The target is a bacterial addiction module toxin of the HicA family.

Target sequence: MSQRLPALNAREVERALAALGFEFHHQEGSHAVYKRAMDGKRIVVAKHGARSIPRGTLRAIIRQTGAPVEEFIANAR

Starting nanobody, numbered sequentially along the chain: QVQLVESGGGLVQPGRSLRLSCAASGYTGIISLMAWYRQAPGKQRELVASILSAGNASYADSVKGRFTISRDNGKNTVYLQMNSLKPEDTAVYYCNVPATSYWGQGTQVTVSS

Predicted starting complex, target first:
Amino acid sequence: MSQRLPALNAREVERALAALGFEFHHQEGSHAVYKRAMDGKRIVVAKHGARSIPRGTLRAIIRQTGAPVEEFIANAR
Amino acid sequence: QVQLVESGGGLVQPGRSLRLSCAASGYTGIISLMAWYRQAPGKQRELVASILSAGNASYADSVKGRFTISRDNGKNTVYLQMNSLKPEDTAVYYCNVPATSYWGQGTQVTVSS
Repeated sequence: MSQRLPALNAREVERALAALGFEFHHQEGSHAVYKRAMDGKRIVVAKHGARSIPRGTLRAIIRQTGAPVEEFIANAR
Repeated sequence: QVQLVESGGGLVQPGRSLRLSCAASGYTGIISLMAWYRQAPGKQRELVASILSAGNASYADSVKGRFTISRDNGKNTVYLQMNSLKPEDTAVYYCNVPATSYWGQGTQVTVSS
């Protein structure tokens, strides 16, 4: 069963990414690129102020990390 | 408030094995990534191995096939099984939660004939 996703902003997503081993690599305009050395995964986060990240985008980010949804959310808070 | 305590270091002959442990306390929630680093005299600290809560592990090339990282999520404890030890593995080994500034005090591993 899928879990309902909360609203998360870019700062919260970046906190979870850091906890999962992703490090900021570089900025491309309004997009921040994160990389994880252990498996070479790359995640891009679009930053448009403090707005919540669209839930479809958030779901894709979480899937790319390979982490359980609950673990990602716990790290974001 | 997070505390990391390493143990299991010692003096061993080349070709022998050691198992390091690191217990994390004071942490609330899930520790997603845990890692072992080492620092030899006169060198910079280097990543040795890391492991995610799901068990996915990564290793420095110099230790692949000889070292195995594992963890017990119920105890927030990470382990490093070090087989076929070489003099080049001599270092202080540190446990770290990479998303934080928390480090243990380290445990000395010396491999010498």

Binding was never measured here, so every structure and outcome below is a computed prediction.

In this model, L33M appears to leave the binder much worse at binding the target. L33, in CDR1, lightly brushes target A19, L20, G21 and M38, whereas the methionine variant cannot be placed on the target with confidence. A longer, more flexible side chain may fit this spot less well than branched leucine.

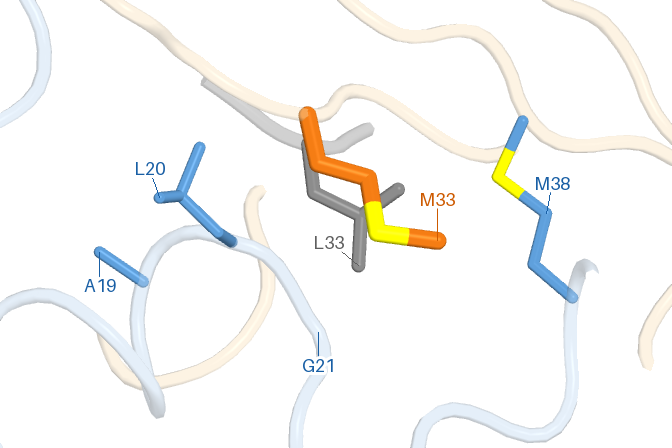
L33M beside target A19, L20, G21 and M38, with the old side chain in gray, the new one in orange and target residues in blue. The close-ups each come from a single predicted structure, whose polar contacts are dashed; the text goes by what most predictions agree on, which may be fewer bonds.

The S32I/S50Y change decreases the binder's predicted affinity for the target. In the reference, S32 of CDR1 rests against target L20 and hydrogen-bonds to target E71 and N75, while S50 of CDR2 grazes target M38. Isoleucine cannot make those side-chain bonds and tyrosine adds considerable bulk, but the variant has no reliable pose and neither mutation can be singled out.

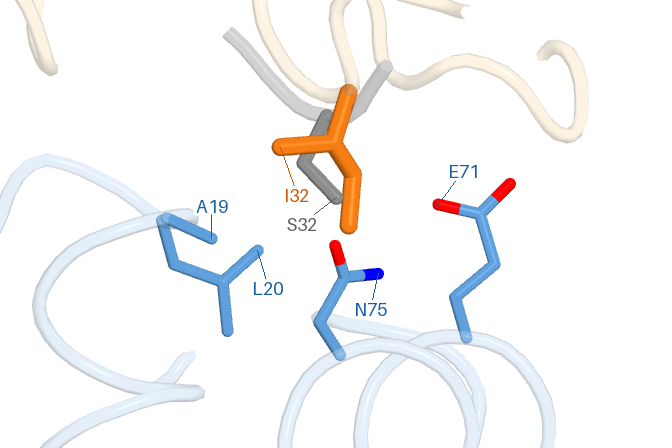
S32I with target A19, L20, E71 and N75.

Per the model, binding after S32M moves sharply downward from the reference. Methionine replaces the small hydroxyl side chain that bonds to target E71 and N75 with a long, nonpolar one. No dependable pose emerges, plausibly because the site offers little room and needs a polar partner.

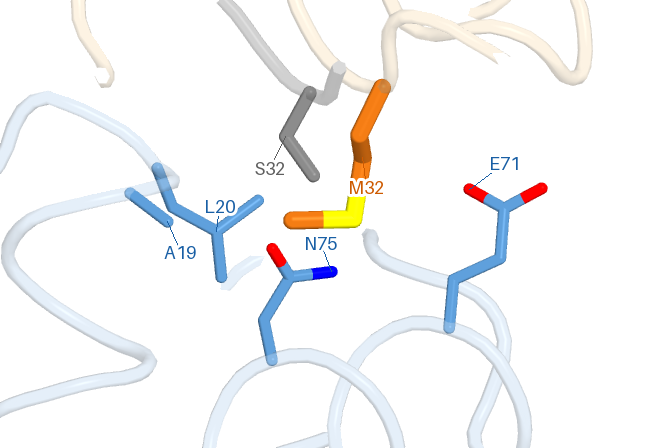
S32M with target A19, L20, E71 and N75.

S32N appears to leave the binder far worse at binding in the model. Asparagine can form hydrogen bonds, yet serine's contacts with target L20, E71 and N75 give way to an uncertain placement. Polarity alone therefore seems insufficient, and the amide may reach too far.

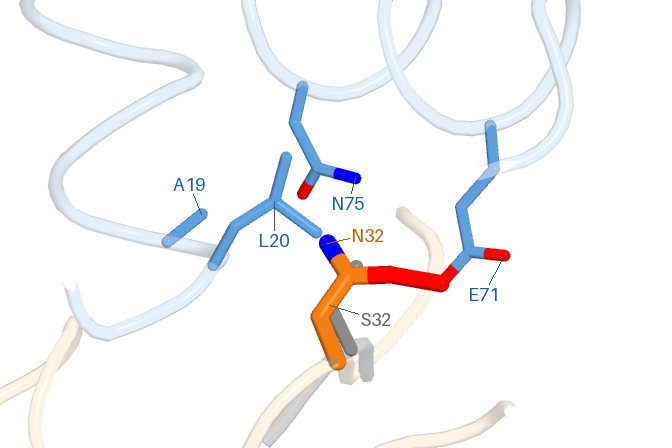
S32N with target A19, L20, E71 and N75.

The S32T change lowers the computed affinity. Threonine keeps the hydroxyl and adds only a methyl group, but the model again finds no convincing pose. This suggests a tight fit where the binder's serine meets the helical target residues L20, E71 and N75.

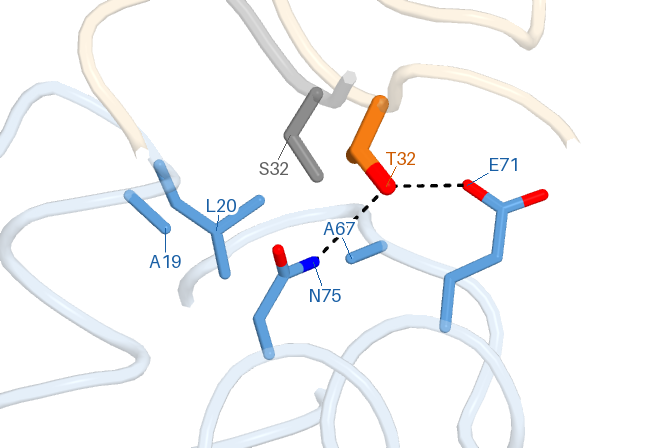
S32T with target A19, L20, A67, E71 and N75.

After S58V, modelled binding falls steeply. S58, in CDR2, lies against target M38 in the reference, and the valine variant yields no trustworthy pose. Although valine might seem a natural partner for methionine, its branched side chain may crowd this target loop.

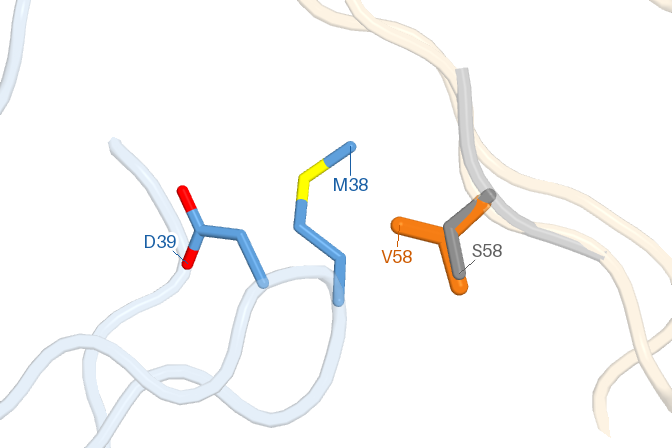
S58V laid onto the earlier design's pose, with target M38 and D39.

In this model, L52D leaves the binder much poorer at binding. L52, also in CDR2, makes a hydrophobic contact with target M38, and with aspartate the binder's position becomes uncertain. The likely cost is trading a greasy surface for a short, charged group that prefers water.

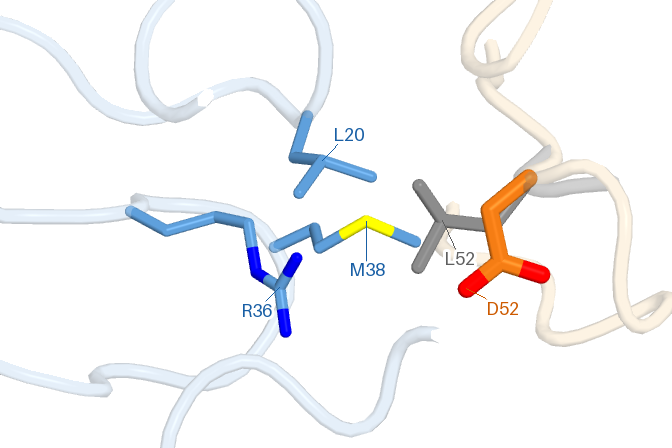
L52D laid onto the earlier design's pose, with target L20, R36 and M38.

The S32N/S53N change greatly decreases predicted affinity. Both binder serines, one in CDR1 and one in CDR2, hydrogen-bond to target E71 in the reference, and the double variant has no well-defined pose. S32N already fares very badly alone, so this says little about position 53.

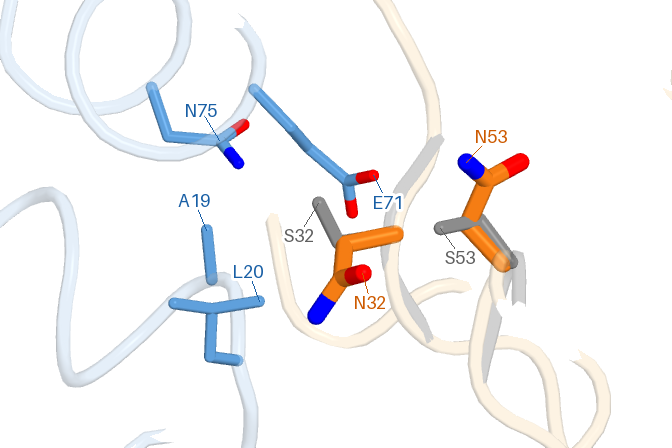
S32N/S53N laid onto the earlier design's pose, with target A19, L20, E71 and N75.

Per the model, binding after I30D/L33V drops far below the reference. In CDR1, I30 leans on target E71, and L33 skims target A19, L20, G21 and M38. Aspartate could repel the glutamate and valine could fall short of leucine's neighbors, but with no credible pose and both changed together, the cause stays open.

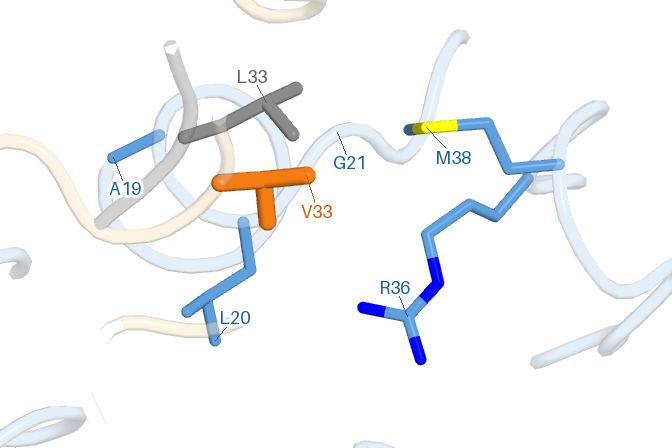
L33V with target A19, L20, G21, R36 and M38.

A99P appears to leave the binder better at binding the target in this model. In CDR3, A99 sits against target A19, while the new proline sits against A18 in the same helix. Following the binder's P98, a second proline probably stiffens the loop and presents a compact nonpolar ring to these small side chains. This variant becomes the reference.

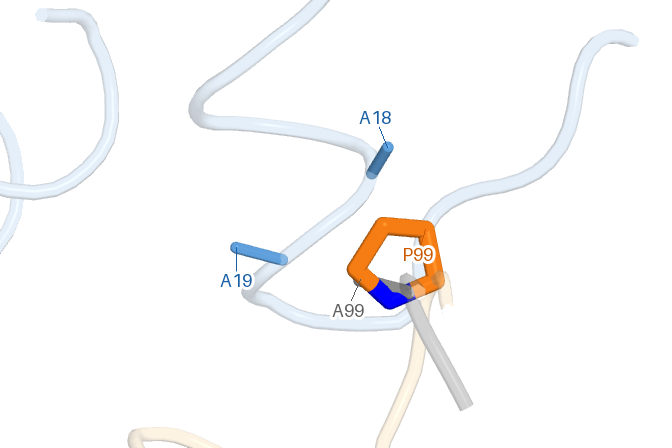
A99P with target A18 and A19.

The A57T change does not appreciably alter predicted affinity. Alanine and threonine at this CDR2 position both make only glancing contact with target M38, so the added hydroxyl and methyl seem to find little to do. The reference keeps A57.

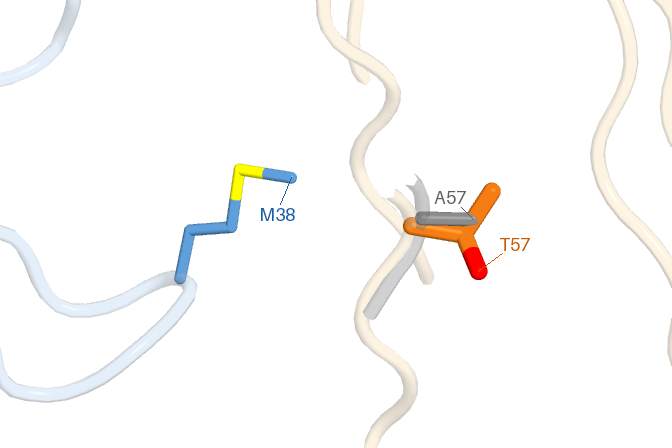
A57T with target M38.

After P98G, computed binding moves strongly downward. P98, in CDR3, rests on target G21, and the glycine variant cannot be positioned reliably. A target glycine leaves backbone exposed for a proline ring to lie against, so the mutation probably both removes that fit and loosens the binder's loop.

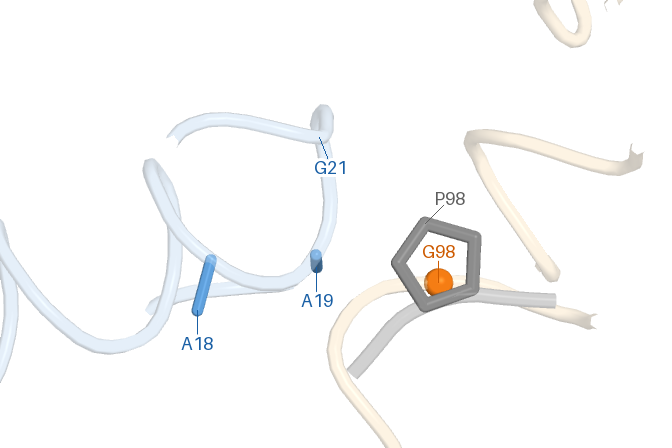
P98G with target A18, A19 and G21.

In this model, A54V/A57T leaves the binder better at binding. In CDR2, A54 has no consistent contact with the target, but valine reaches P68 in a target loop, pairing two nonpolar side chains. T57 still only grazes target M38. Since A57T alone makes little difference on the same reference, V54 is the likely source of the gain. Both mutations enter the reference.

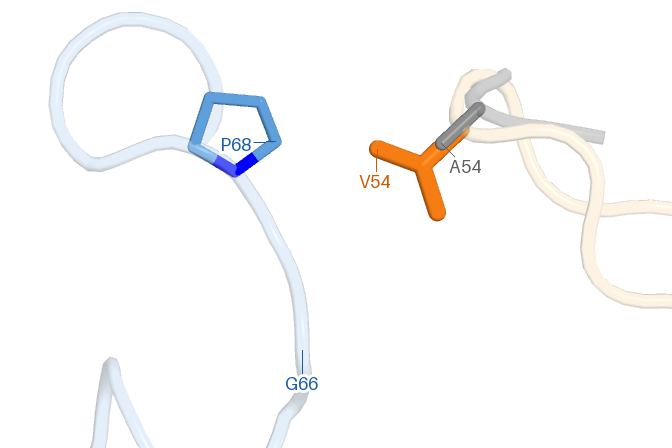
A54V with target G66 and P68.

The P99A change, a return to the starting residue, greatly decreases modelled affinity. Position 99 shifts its contact from target A18 back to A19, and the binder's P98 loses its packing against target G21. This supports the idea that P99 holds its neighbor in place as well as making a contact of its own. The reference keeps the proline.

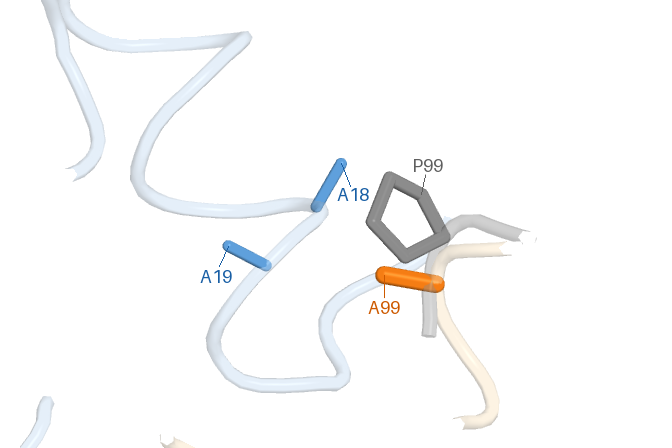
P99A with target A18 and A19.

Per the model, binding after I30T/S32A moves far downward. T30 only brushes target E71, where isoleucine packed against it. A32 lies against target L20 and E71 but lacks serine's hydrogen bonds to E71 and N75. Both losses in CDR1 may contribute, and this variant cannot separate them.

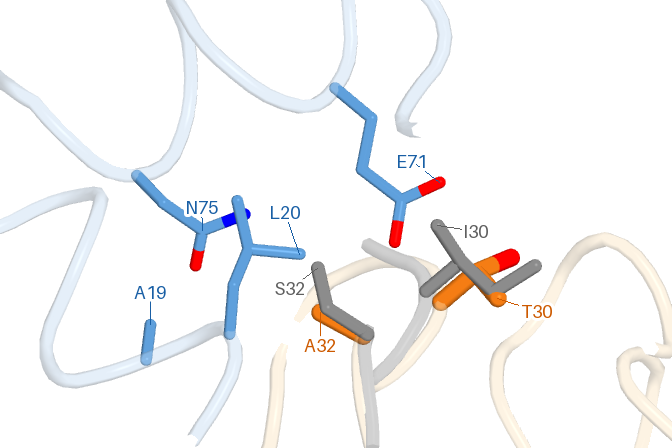
I30T/S32A with target A19, L20, E71 and N75.

S58G appears to leave the binder no better or worse at binding in the model. In the current reference, S58 packs against target M38 and hydrogen-bonds to its backbone, while glycine retains only a faint contact. Those interactions thus seem dispensable, and the earlier valine result may reflect bulk more than the loss of the hydroxyl. S58 stays.

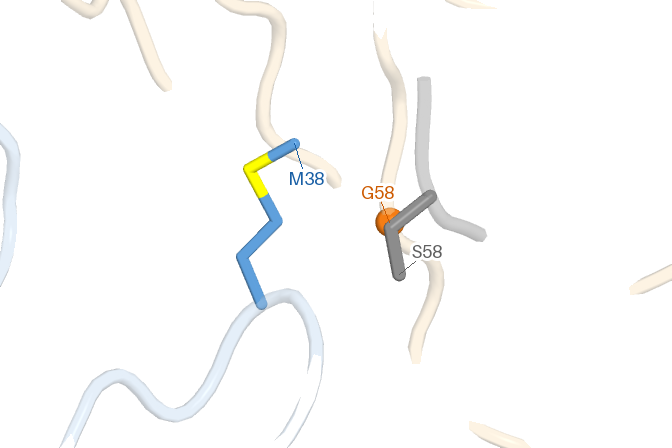
S58G with target M38.

The N56T change increases the binder's predicted affinity. Both asparagine and threonine at this CDR2 position scarcely meet target M38, so the local contacts do not explain the gain. Elsewhere, the binder's framework residue L47 now packs against target A37, which may reflect a small shift in how the binder sits. The mutation is carried forward.

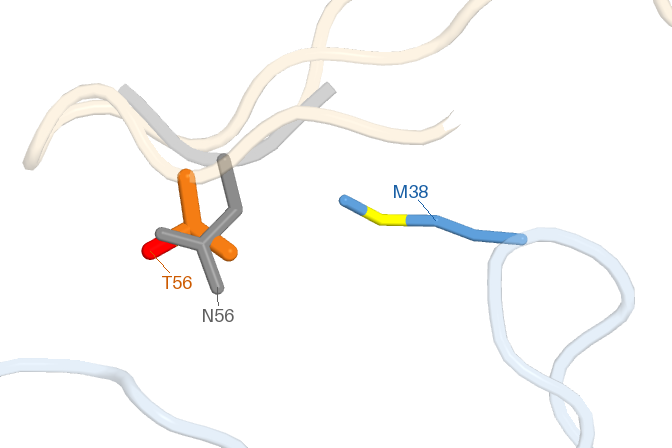
N56T with target M38.

The best design overall carries A54V/N56T/A57T/A99P. It is predicted to bind far better than the starting nanobody, and the model has moderate confidence in its interface.

Final sequence: QVQLVESGGGLVQPGRSLRLSCAASGYTGIISLMAWYRQAPGKQRELVASILSVGTTSYADSVKGRFTISRDNGKNTVYLQMNSLKPEDTAVYYCNVPPTSYWGQGTQVTVSS

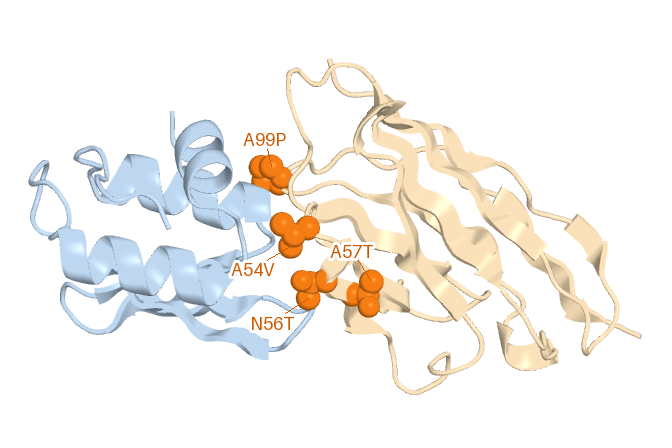
The whole final complex, with the target in pale blue, the binder in pale orange and the side chains that differ from the start as orange spheres.

Against this target, the predictions favor a largely nonpolar interface with a small polar cluster at target E71 and N75. That cluster is served by binder S32, which in the final design packs on target L20 and E71 and hydrogen-bonds to N75, and by S53, which hydrogen-bonds to E71. Binder I30 packs alongside on E71. Serine is the preferred residue at 32: methionine, asparagine and even threonine do worse, as do isoleucine and alanine in combination with other mutations. Binder positions 30 and 53 were changed only in pairs, so their individual needs are less certain.

Target M38 is the center of the nonpolar contact, met by binder L33, S50, L52 and S58, with L33 also on target L20 and L47 on the neighboring A37. Here the predictions favor leucine at 33 and 52 and a small residue, serine or glycine, at 58. They disfavor methionine at 33, aspartate at 52 and valine at 58. Threonine is preferred over asparagine at 56 for reasons that remain unclear, and 57 accepts alanine or threonine.

The model also favors compact hydrophobic side chains at binder 54, 98 and 99: valine against target P68, and a pair of prolines against target G21 and A18. Loosening that CDR3 pair, with glycine at 98 or alanine at 99, is predicted to cost a great deal of binding.